Student: The target is holo-[acyl-carrier-protein] synthase from Eubacteriales, possibly a single domain of it: MVKGVGTDIIEISRIKRAIEKTNFINRVFTENEIEYLKNKNVESAAGYFAAKEAVSKALGTGIKGFSFKDIEILKRDGAPYVVLHRGAKKIAEEKEIKNIQISISHCREYAVAFVVMEG

The starting design is a minibinder of 94 residues: GNVHVEASDLSNMSLASVKVAKKVLKAMRKAYKKGKFPTKKSVAKAAKGVKNVSQSLKGLKKKDSKADKKEMLKLVKIILKALDKREAALKAAQ

Computed backbone of the complex, before any changes:
Amino acid sequence: MVKGVGTDIIEISRIKRAIEKTNFINRVFTENEIEYLKNKNVESAAGYFAAKEAVSKALGTGIKGFSFKDIEILKRDGAPYVVLHRGAKKIAEEKEIKNIQISISHCREYAVAFVVMEG
Amino acid sequence: GNVHVEASDLSNMSLASVKVAKKVLKAMRKAYKKGKFPTKKSVAKAAKGVKNVSQSLKGLKKKDSKADKKEMLKLVKIILKALDKREAALKAAQ
């Protein structure tokens, strides 16, 4: 049963500017995400940010009562998957979410994430 | 501008979830074909019967740019193709 759907579309230039300012990377991304993204173009970081937003929206909360770091995007065999921690994990458990499916994409100016949550 | 798409392992995605995802993405595709961004209302209508449906357009340019929407259309088409493939696999396994 589908429990939630989230999308986020963001201009990549917004993430370029945010990365240049203080502390954005360390407030938003986990250590694992930073390690992965350090060798990637800004488009990938924008995609990961859009993914966290889309997941939070599919939970029905937005980023509320937990941090962006509570939604972690990891890779397995080239495919992204979502790991929820702390407050985000608790909300997902309360909603009986069993699976989170995600796509992360970008083009020249935009990054897009699309999330479906199943229970 | 190059287009890049990554998707989670769809092997756990149910037929019901594929159908909902396709309806939402088709609504997005329709908007992009018209040179527009999808609206929150159109996404919610496409996902009728789902409790939590949301979309963010924060930081998007307000100006109509058909070139940008053509790239977004390519992204949606790639994701839809992957979902079509998953749907066919689910039906073949029945």

What does the site look like?

Tutor: It is mostly beta strands. The binder's first strand and the loop after it pair with the backbone of target Ile102, Ile104 and His106, while its second strand pairs with target Val5, Thr7 and Ile9. Its helices and loops cover a hydrophobic surface that includes target Val2, Ile9, Tyr110, Val112 and Phe114, bordered by the target's charged Lys75, Arg108 and Glu118. All structures and outcomes here are computed predictions, without experimental support.

Student: If we introduce His4Asp, should we expect the binder to improve?

Tutor: No, expect a decline. In the binder's first strand, either residue lies against target His106 and hydrogen-bonds to its backbone, so the contacts don't explain the drop. Aspartate's poor fit to beta strands is one possible cause. The starting design remains the running best.

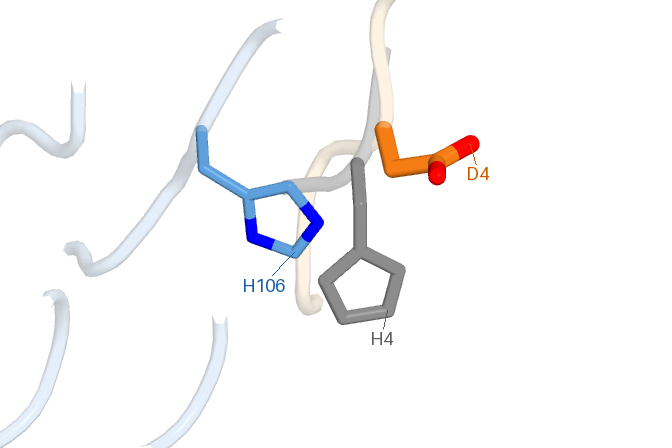
His4Asp beside target His106, with the old side chain in gray, the new one in orange and the target's residues in blue. Here and below, any dashes link polar atoms that lie close in one sampled model; the text counts only contacts that most of the models share.

Student: Does the Val53Leu variant represent a predicted improvement in binding?

Tutor: No, a large predicted regression, so valine stays. Both side chains only graze target Val5 from the second strand. However, binder Ser56 loses its backbone hydrogen bond with target Ile9, and binder Phe37 and Val50 come away from target Tyr110 and Gly4, respectively. Beta-branched valine may hold this strand in shape better than leucine.

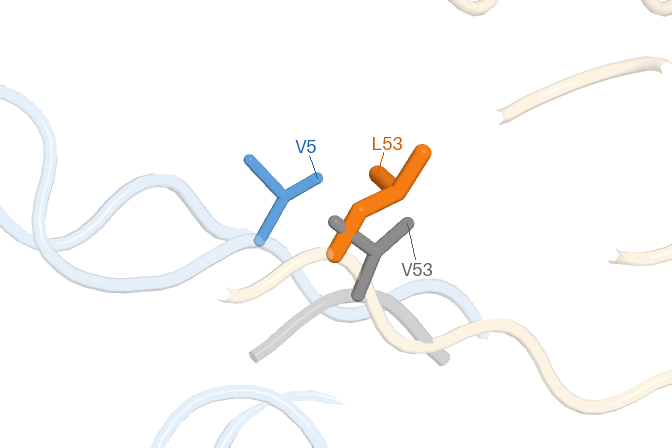
Val53Leu beside target Val5.

Student: Is Asp9Tyr expected to strengthen the binder's hold on the target?

Tutor: No, predicted binding gets weaker, and the substitution is dropped. This loop aspartate hardly reaches target Ala79 and Gln101. Tyrosine settles against Ala79, but neighboring binder Ser8 loses its hydrogen bond to target Gln101 and its packing against Ile102. The ring seems to gain its contact by disturbing the loop.

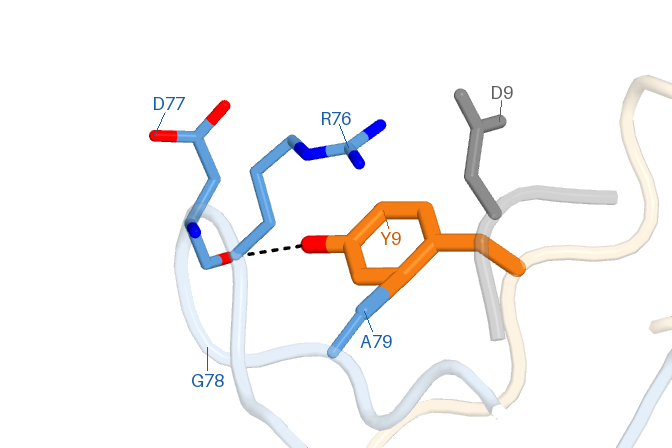
Asp9Tyr with target Arg76, Asp77, Gly78 and Ala79.

Student: Does Ser54Gly leave predicted binding unchanged?

Tutor: No, predicted binding goes up sharply, and this becomes the running best. Glycine gives up serine's contact with target Lys57 but keeps the second strand paired with target Val5 and Thr7. Nearby, binder Asn52 now touches target Leu59, binder Gln55 hydrogen-bonds to target Thr7, and the backbone of binder Lys58 bonds to target Arg14. Removing the side chain probably lets the strand seat more closely.

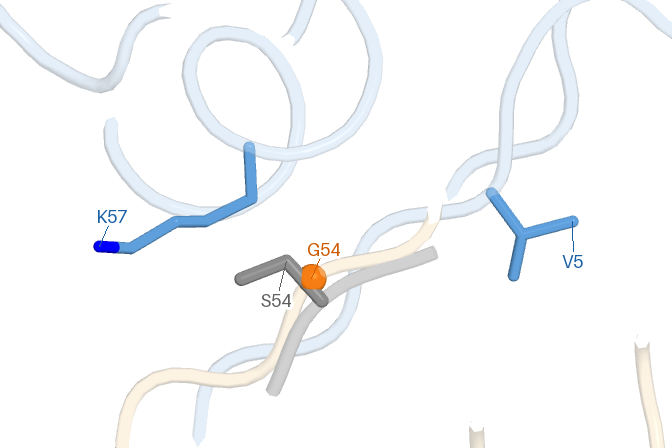
Ser54Gly with target Val5 and Lys57.

Student: If we add Ser17Glu, should we expect an improvement?

Tutor: No, expect a steep decline, so it isn't kept. Serine in the first helix hydrogen-bonds to target Glu118. Glutamate reaches further, to target Val2, Val116 and Asn99, but puts a negative charge next to Glu118, which loses its bond to the backbone of binder Ser14. Repulsion and crowding likely outweigh the added contacts.

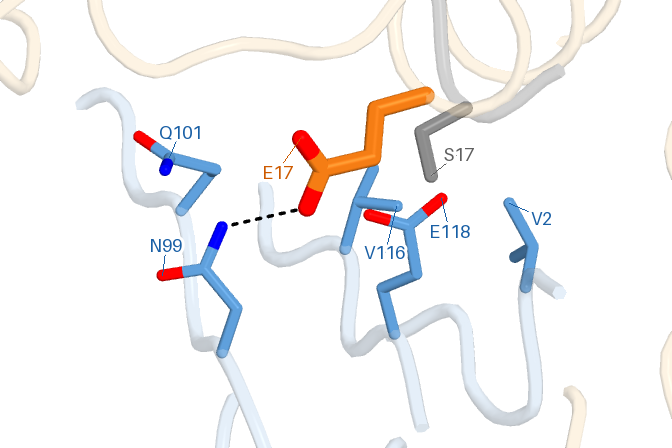
Ser17Glu among target Val2, Asn99, Gln101, Val116 and Glu118.

Student: Is the Leu60Phe variant an improvement in modelled binding?

Tutor: No, the prediction is a large regression, and leucine stays. From its loop, leucine rests on target Ile9, Ile10 and Tyr110. Phenylalanine keeps these and adds target Glu11, while binder Asp64 and Asp68 gain hydrogen bonds to Tyr110. But Asp64 also ends up near the like charge of Glu11, so the larger ring may force an unfavorable loop arrangement.

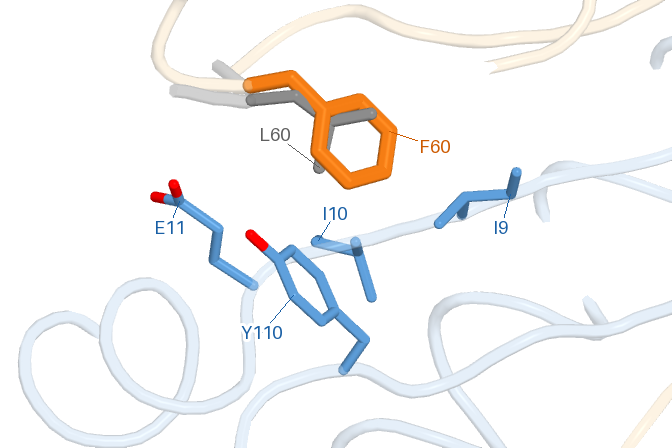
Leu60Phe with target Ile9, Ile10, Glu11 and Tyr110.

Student: Should Ala47Phe tighten the binder's grip?

Tutor: No, predicted binding gets much weaker, so it is set aside. Alanine in the second helix just brushes target Val5, and phenylalanine finds no lasting target contact. Elsewhere, a few contacts form, but binder Val5 leaves target Ser105 and binder Ser8 loses its bond to target Gln101. The bulk plausibly distorts the binder's own fold.

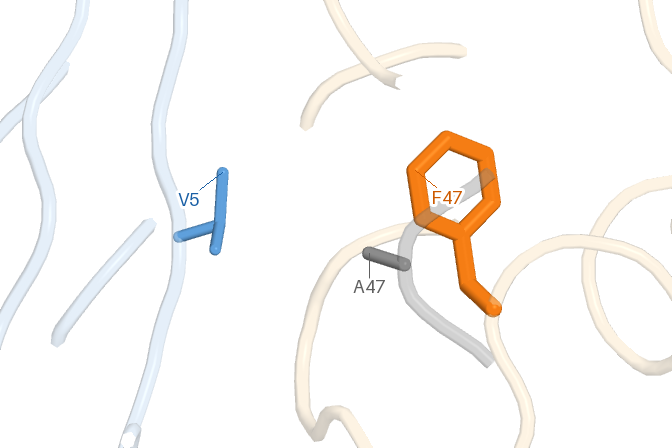
Ala47Phe near target Val5.

Student: Does Asn52Pro leave computed binding as it is?

Tutor: Yes, it is predicted to be essentially unchanged, and the running best keeps asparagine. At the start of the second strand, proline loses the hydrogen bond to the backbone of target Lys3 and the contact with Leu59. It retains the pairing with target Val5 and the contact with Gly60, and gains Gly4. These changes appear to balance.

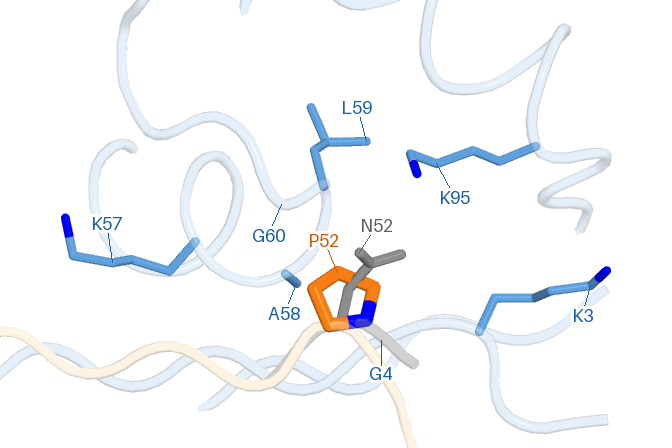
Asn52Pro with target residues including Lys3, Gly4, Leu59 and Gly60.

Student: If we introduce Ser17Ala, should the binder improve?

Tutor: Yes, improvement is expected, and it joins Ser54Gly in the running best. Alanine still sits against target Glu118, though without serine's hydrogen bond. It favors helices and has no hydroxyl to strip of water, which may more than repay that loss. Together with the glutamate result, this suggests a place for a small, uncharged residue.

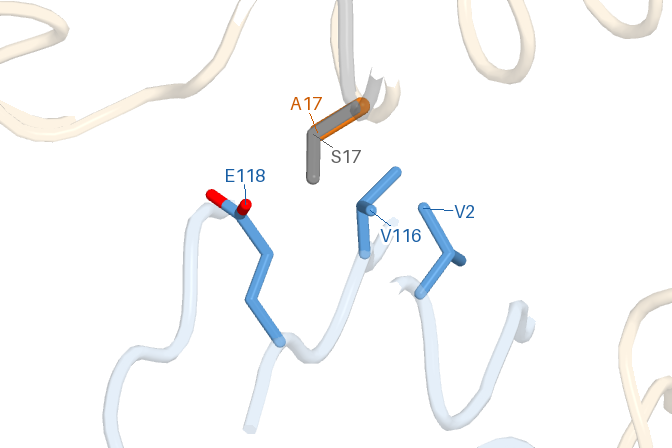
Ser17Ala with target Val2, Val116 and Glu118.

Student: Does the Lys51Pro variant improve predicted binding?

Tutor: No, it is a predicted regression, so lysine stays. In the loop before the second strand, proline turns a glancing contact with target Lys3 into a fuller one, but binder Met72 loses touch with target Val112. A stiffer loop might shift the binder, though the contacts give no clear cause.

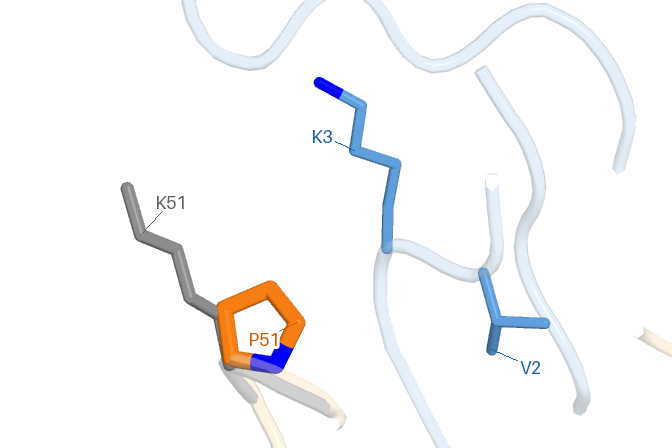
Lys51Pro beside target Val2 and Lys3.

Student: Is His4Thr predicted to strengthen the hold?

Tutor: No, predicted binding stays roughly where it is, and histidine is retained. Threonine keeps both the backbone pairing and the packing with target His106. Binder Val3 gains target Cys107 as binder Val5 loses target Ser105. Threonine suits strands, which may be why it is tolerated where aspartate is not.

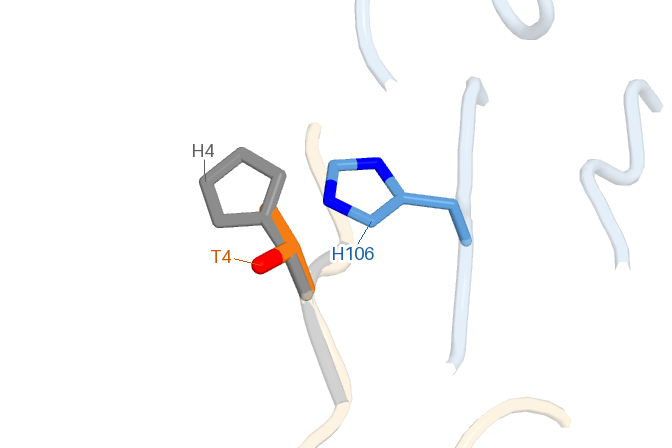
His4Thr beside target His106.

Student: Does Met13Tyr leave modelled binding unchanged?

Tutor: No, modelled binding falls a long way, so methionine stays. In the running best, this loop residue lies across target Gln101 and Val116, whereas tyrosine touches only Gln101. The backbone bond from binder Ser14 to target Glu118 also goes, as does the contact of binder Ile79 with target Ser103. A rigid ring probably cannot follow the surface as methionine does.

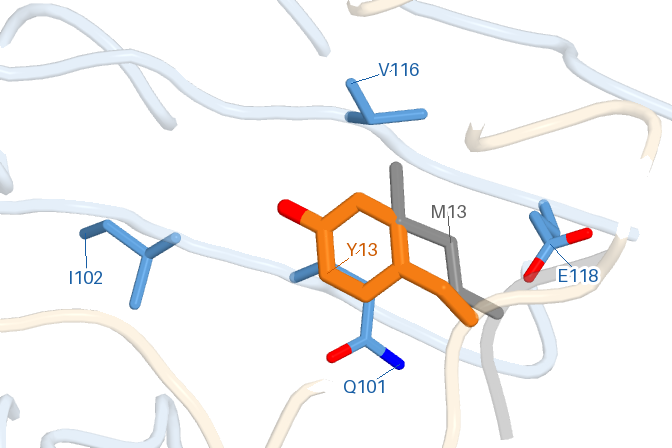
Met13Tyr with target Gln101, Ile102, Val116 and Glu118.

Student: If we introduce Phe37Ile and Met72Ser together, should we expect a better binder?

Tutor: No, expect a large decline, and neither is kept. Binder Phe37, in a loop, and Met72, in the third helix, both cover target Ile9 and Tyr110, with Met72 also reaching target Val112. Isoleucine makes no consistent contact, and serine only skims Ile9. Binder Asp68 also loses its salt bridge to target Arg108. Despite some new contacts elsewhere, lost hydrophobic cover is the likely cost, but it can't be assigned to either substitution alone.

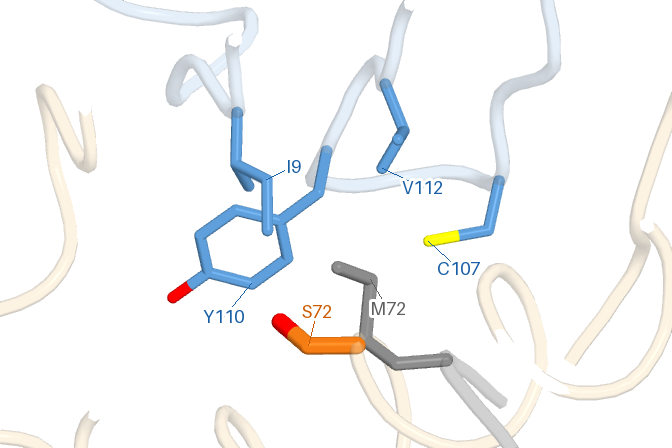
Met72Ser with target Ile9, Cys107, Tyr110 and Val112.

Student: Does the variant with Ala7Met and Asp64Leu represent a predicted improvement?

Tutor: Yes, a predicted improvement, and both enter the running best. In the first strand, alanine's faint contacts give way to methionine resting on target Ser103. In the loop, Asp64 has no stable target partner, while leucine lies against target Tyr110. Binder Tyr32 also gains target Ile9, and the like charges of binder Asp68 and target Glu109 are no longer close. Added nonpolar packing may explain the gain, though either substitution or both could be responsible.

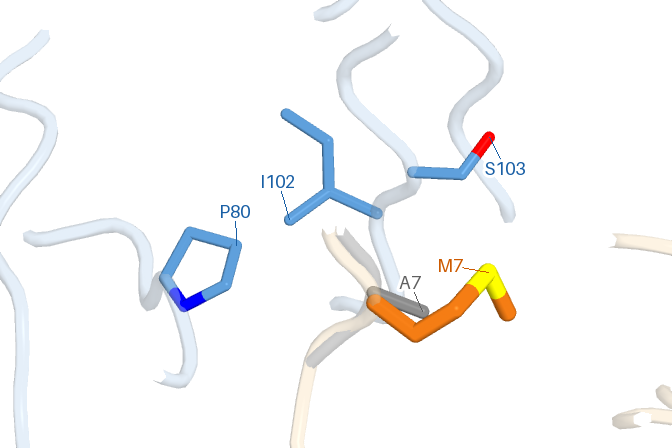
Ala7Met with target Pro80, Ile102 and Ser103.

Student: Should Val20Lys strengthen the binder's hold?

Tutor: No, expected binding stays about level, so valine remains. Either residue meets target Val2 from the first helix, and a new backbone bond between binder Asn52 and target Lys3 brings no evident benefit. Lysine's hydrocarbon stem can probably stand in for valine while its charge stays in water.

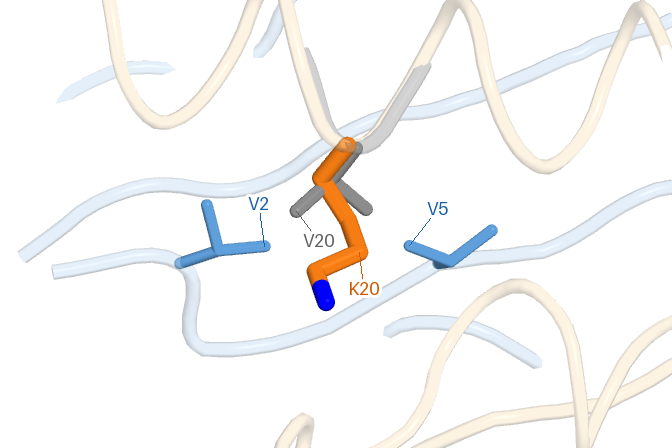
Val20Lys with target Val2 and Val5.

Student: Does Ser14Val leave predicted binding unchanged?

Tutor: No, predicted binding drops greatly, and serine stays. Just before the first helix, it hydrogen-bonds to target Glu118 through both backbone and side chain. The valine variant cannot be placed reliably on the target, so its contacts are unknown. Losing the hydroxyl and adding a branched side chain may undo a polar anchor.

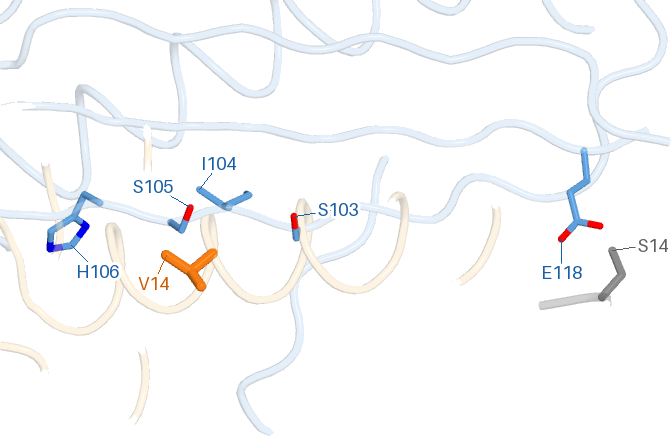
Ser14Val, overlaid on the earlier design's pose, with target Ser103, Ile104, Ser105, His106 and Glu118.

Student: If we make Asp68His, should we expect improvement?

Tutor: No, expect no meaningful change, so aspartate is kept. In the third helix, it forms a salt bridge with target Arg108 and touches Glu109 and Tyr110. Histidine lies against the same residues and trades the salt bridge for a hydrogen bond to Glu109, apparently an even exchange.

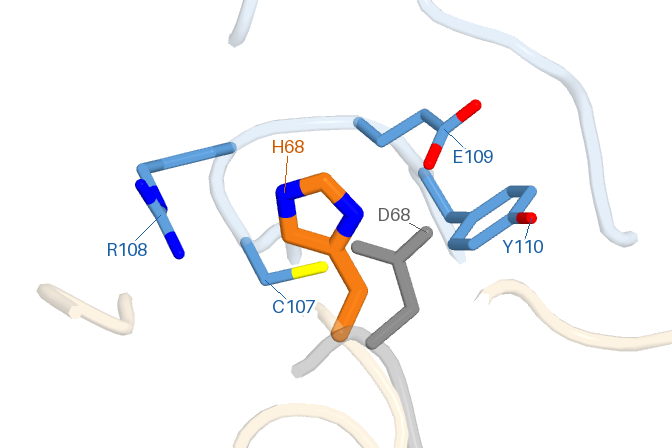
Asp68His with target Cys107, Arg108, Glu109 and Tyr110.

Student: Is the Glu6His variant an improvement in predicted binding?

Tutor: No, predicted binding is neither better nor worse, and glutamate stays. Histidine loses the salt bridge to target Lys75 but keeps the contact with target Pro80 and the backbone pairing with Ile104. That suggests this first-strand position depends little on its charge.

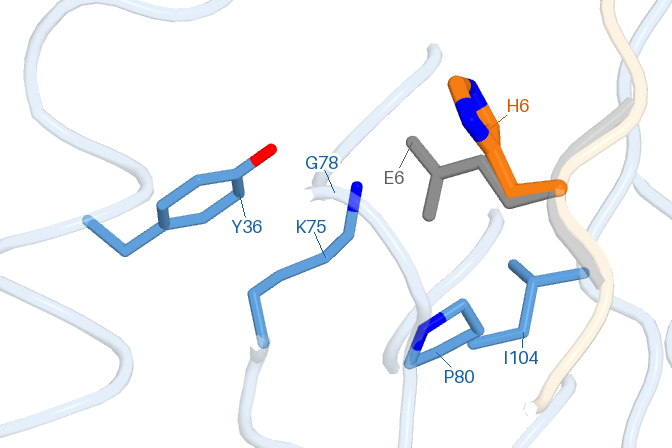
Glu6His with target Tyr36, Lys75, Gly78, Pro80 and Ile104.

Student: Which design comes out best overall?

Tutor: The one carrying Ala7Met, Ser17Ala, Ser54Gly and Asp64Leu. It is predicted to bind far better than the start, and its interface is modelled with confidence. Its sequence is: GNVHVEMSDLSNMSLAAVKVAKKVLKAMRKAYKKGKFPTKKSVAKAAKGVKNVGQSLKGLKKKLSKADKKEMLKLVKIILKALDKREAALKAAQ

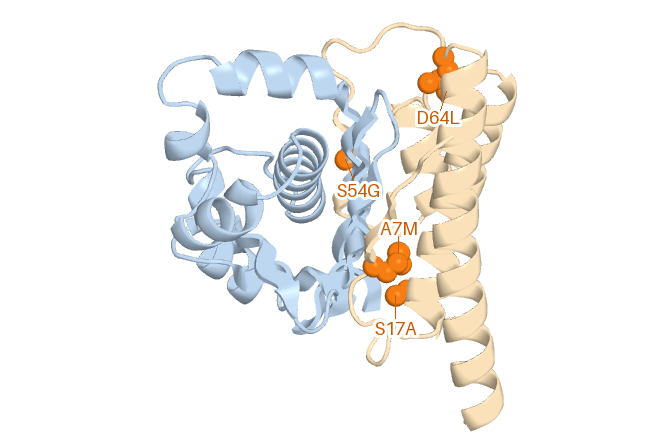
The whole final complex, with the target in pale blue, the binder in pale orange and the side chains from Ala7Met, Ser17Ala, Ser54Gly and Asp64Leu as orange spheres.

Student: So what does this target want from a binder?

Tutor: The predictions favor backbone pairing along both target strands, Val5 to Ile9 and Ile102 to His106. On the binder, that goes with glycine at 54, valine rather than leucine at 53, and histidine or threonine rather than aspartate at 4.

They also favor hydrophobic cover over target Ile9 and Tyr110, supplied by binder Phe37, Leu60 and Met72, with Leu64 and the first strand's Met7 supported only as a pair. Around target Glu118, they prefer a hydrogen-bonding serine at binder position 14, a small, uncharged alanine at 17 and a flexible methionine at 13. Binder positions 6, 20, 52 and 68 tolerate the alternatives tried, even where a salt bridge is lost.

The predictions argue against a negative charge beside target Glu118, shrinking binder residues 37 and 72 together, proline at 51, and the aromatic replacements tried at 9, 13, 47 and 60. A larger side chain that touches more of the target can still lower predicted binding, so judge it also by what happens to its neighbors.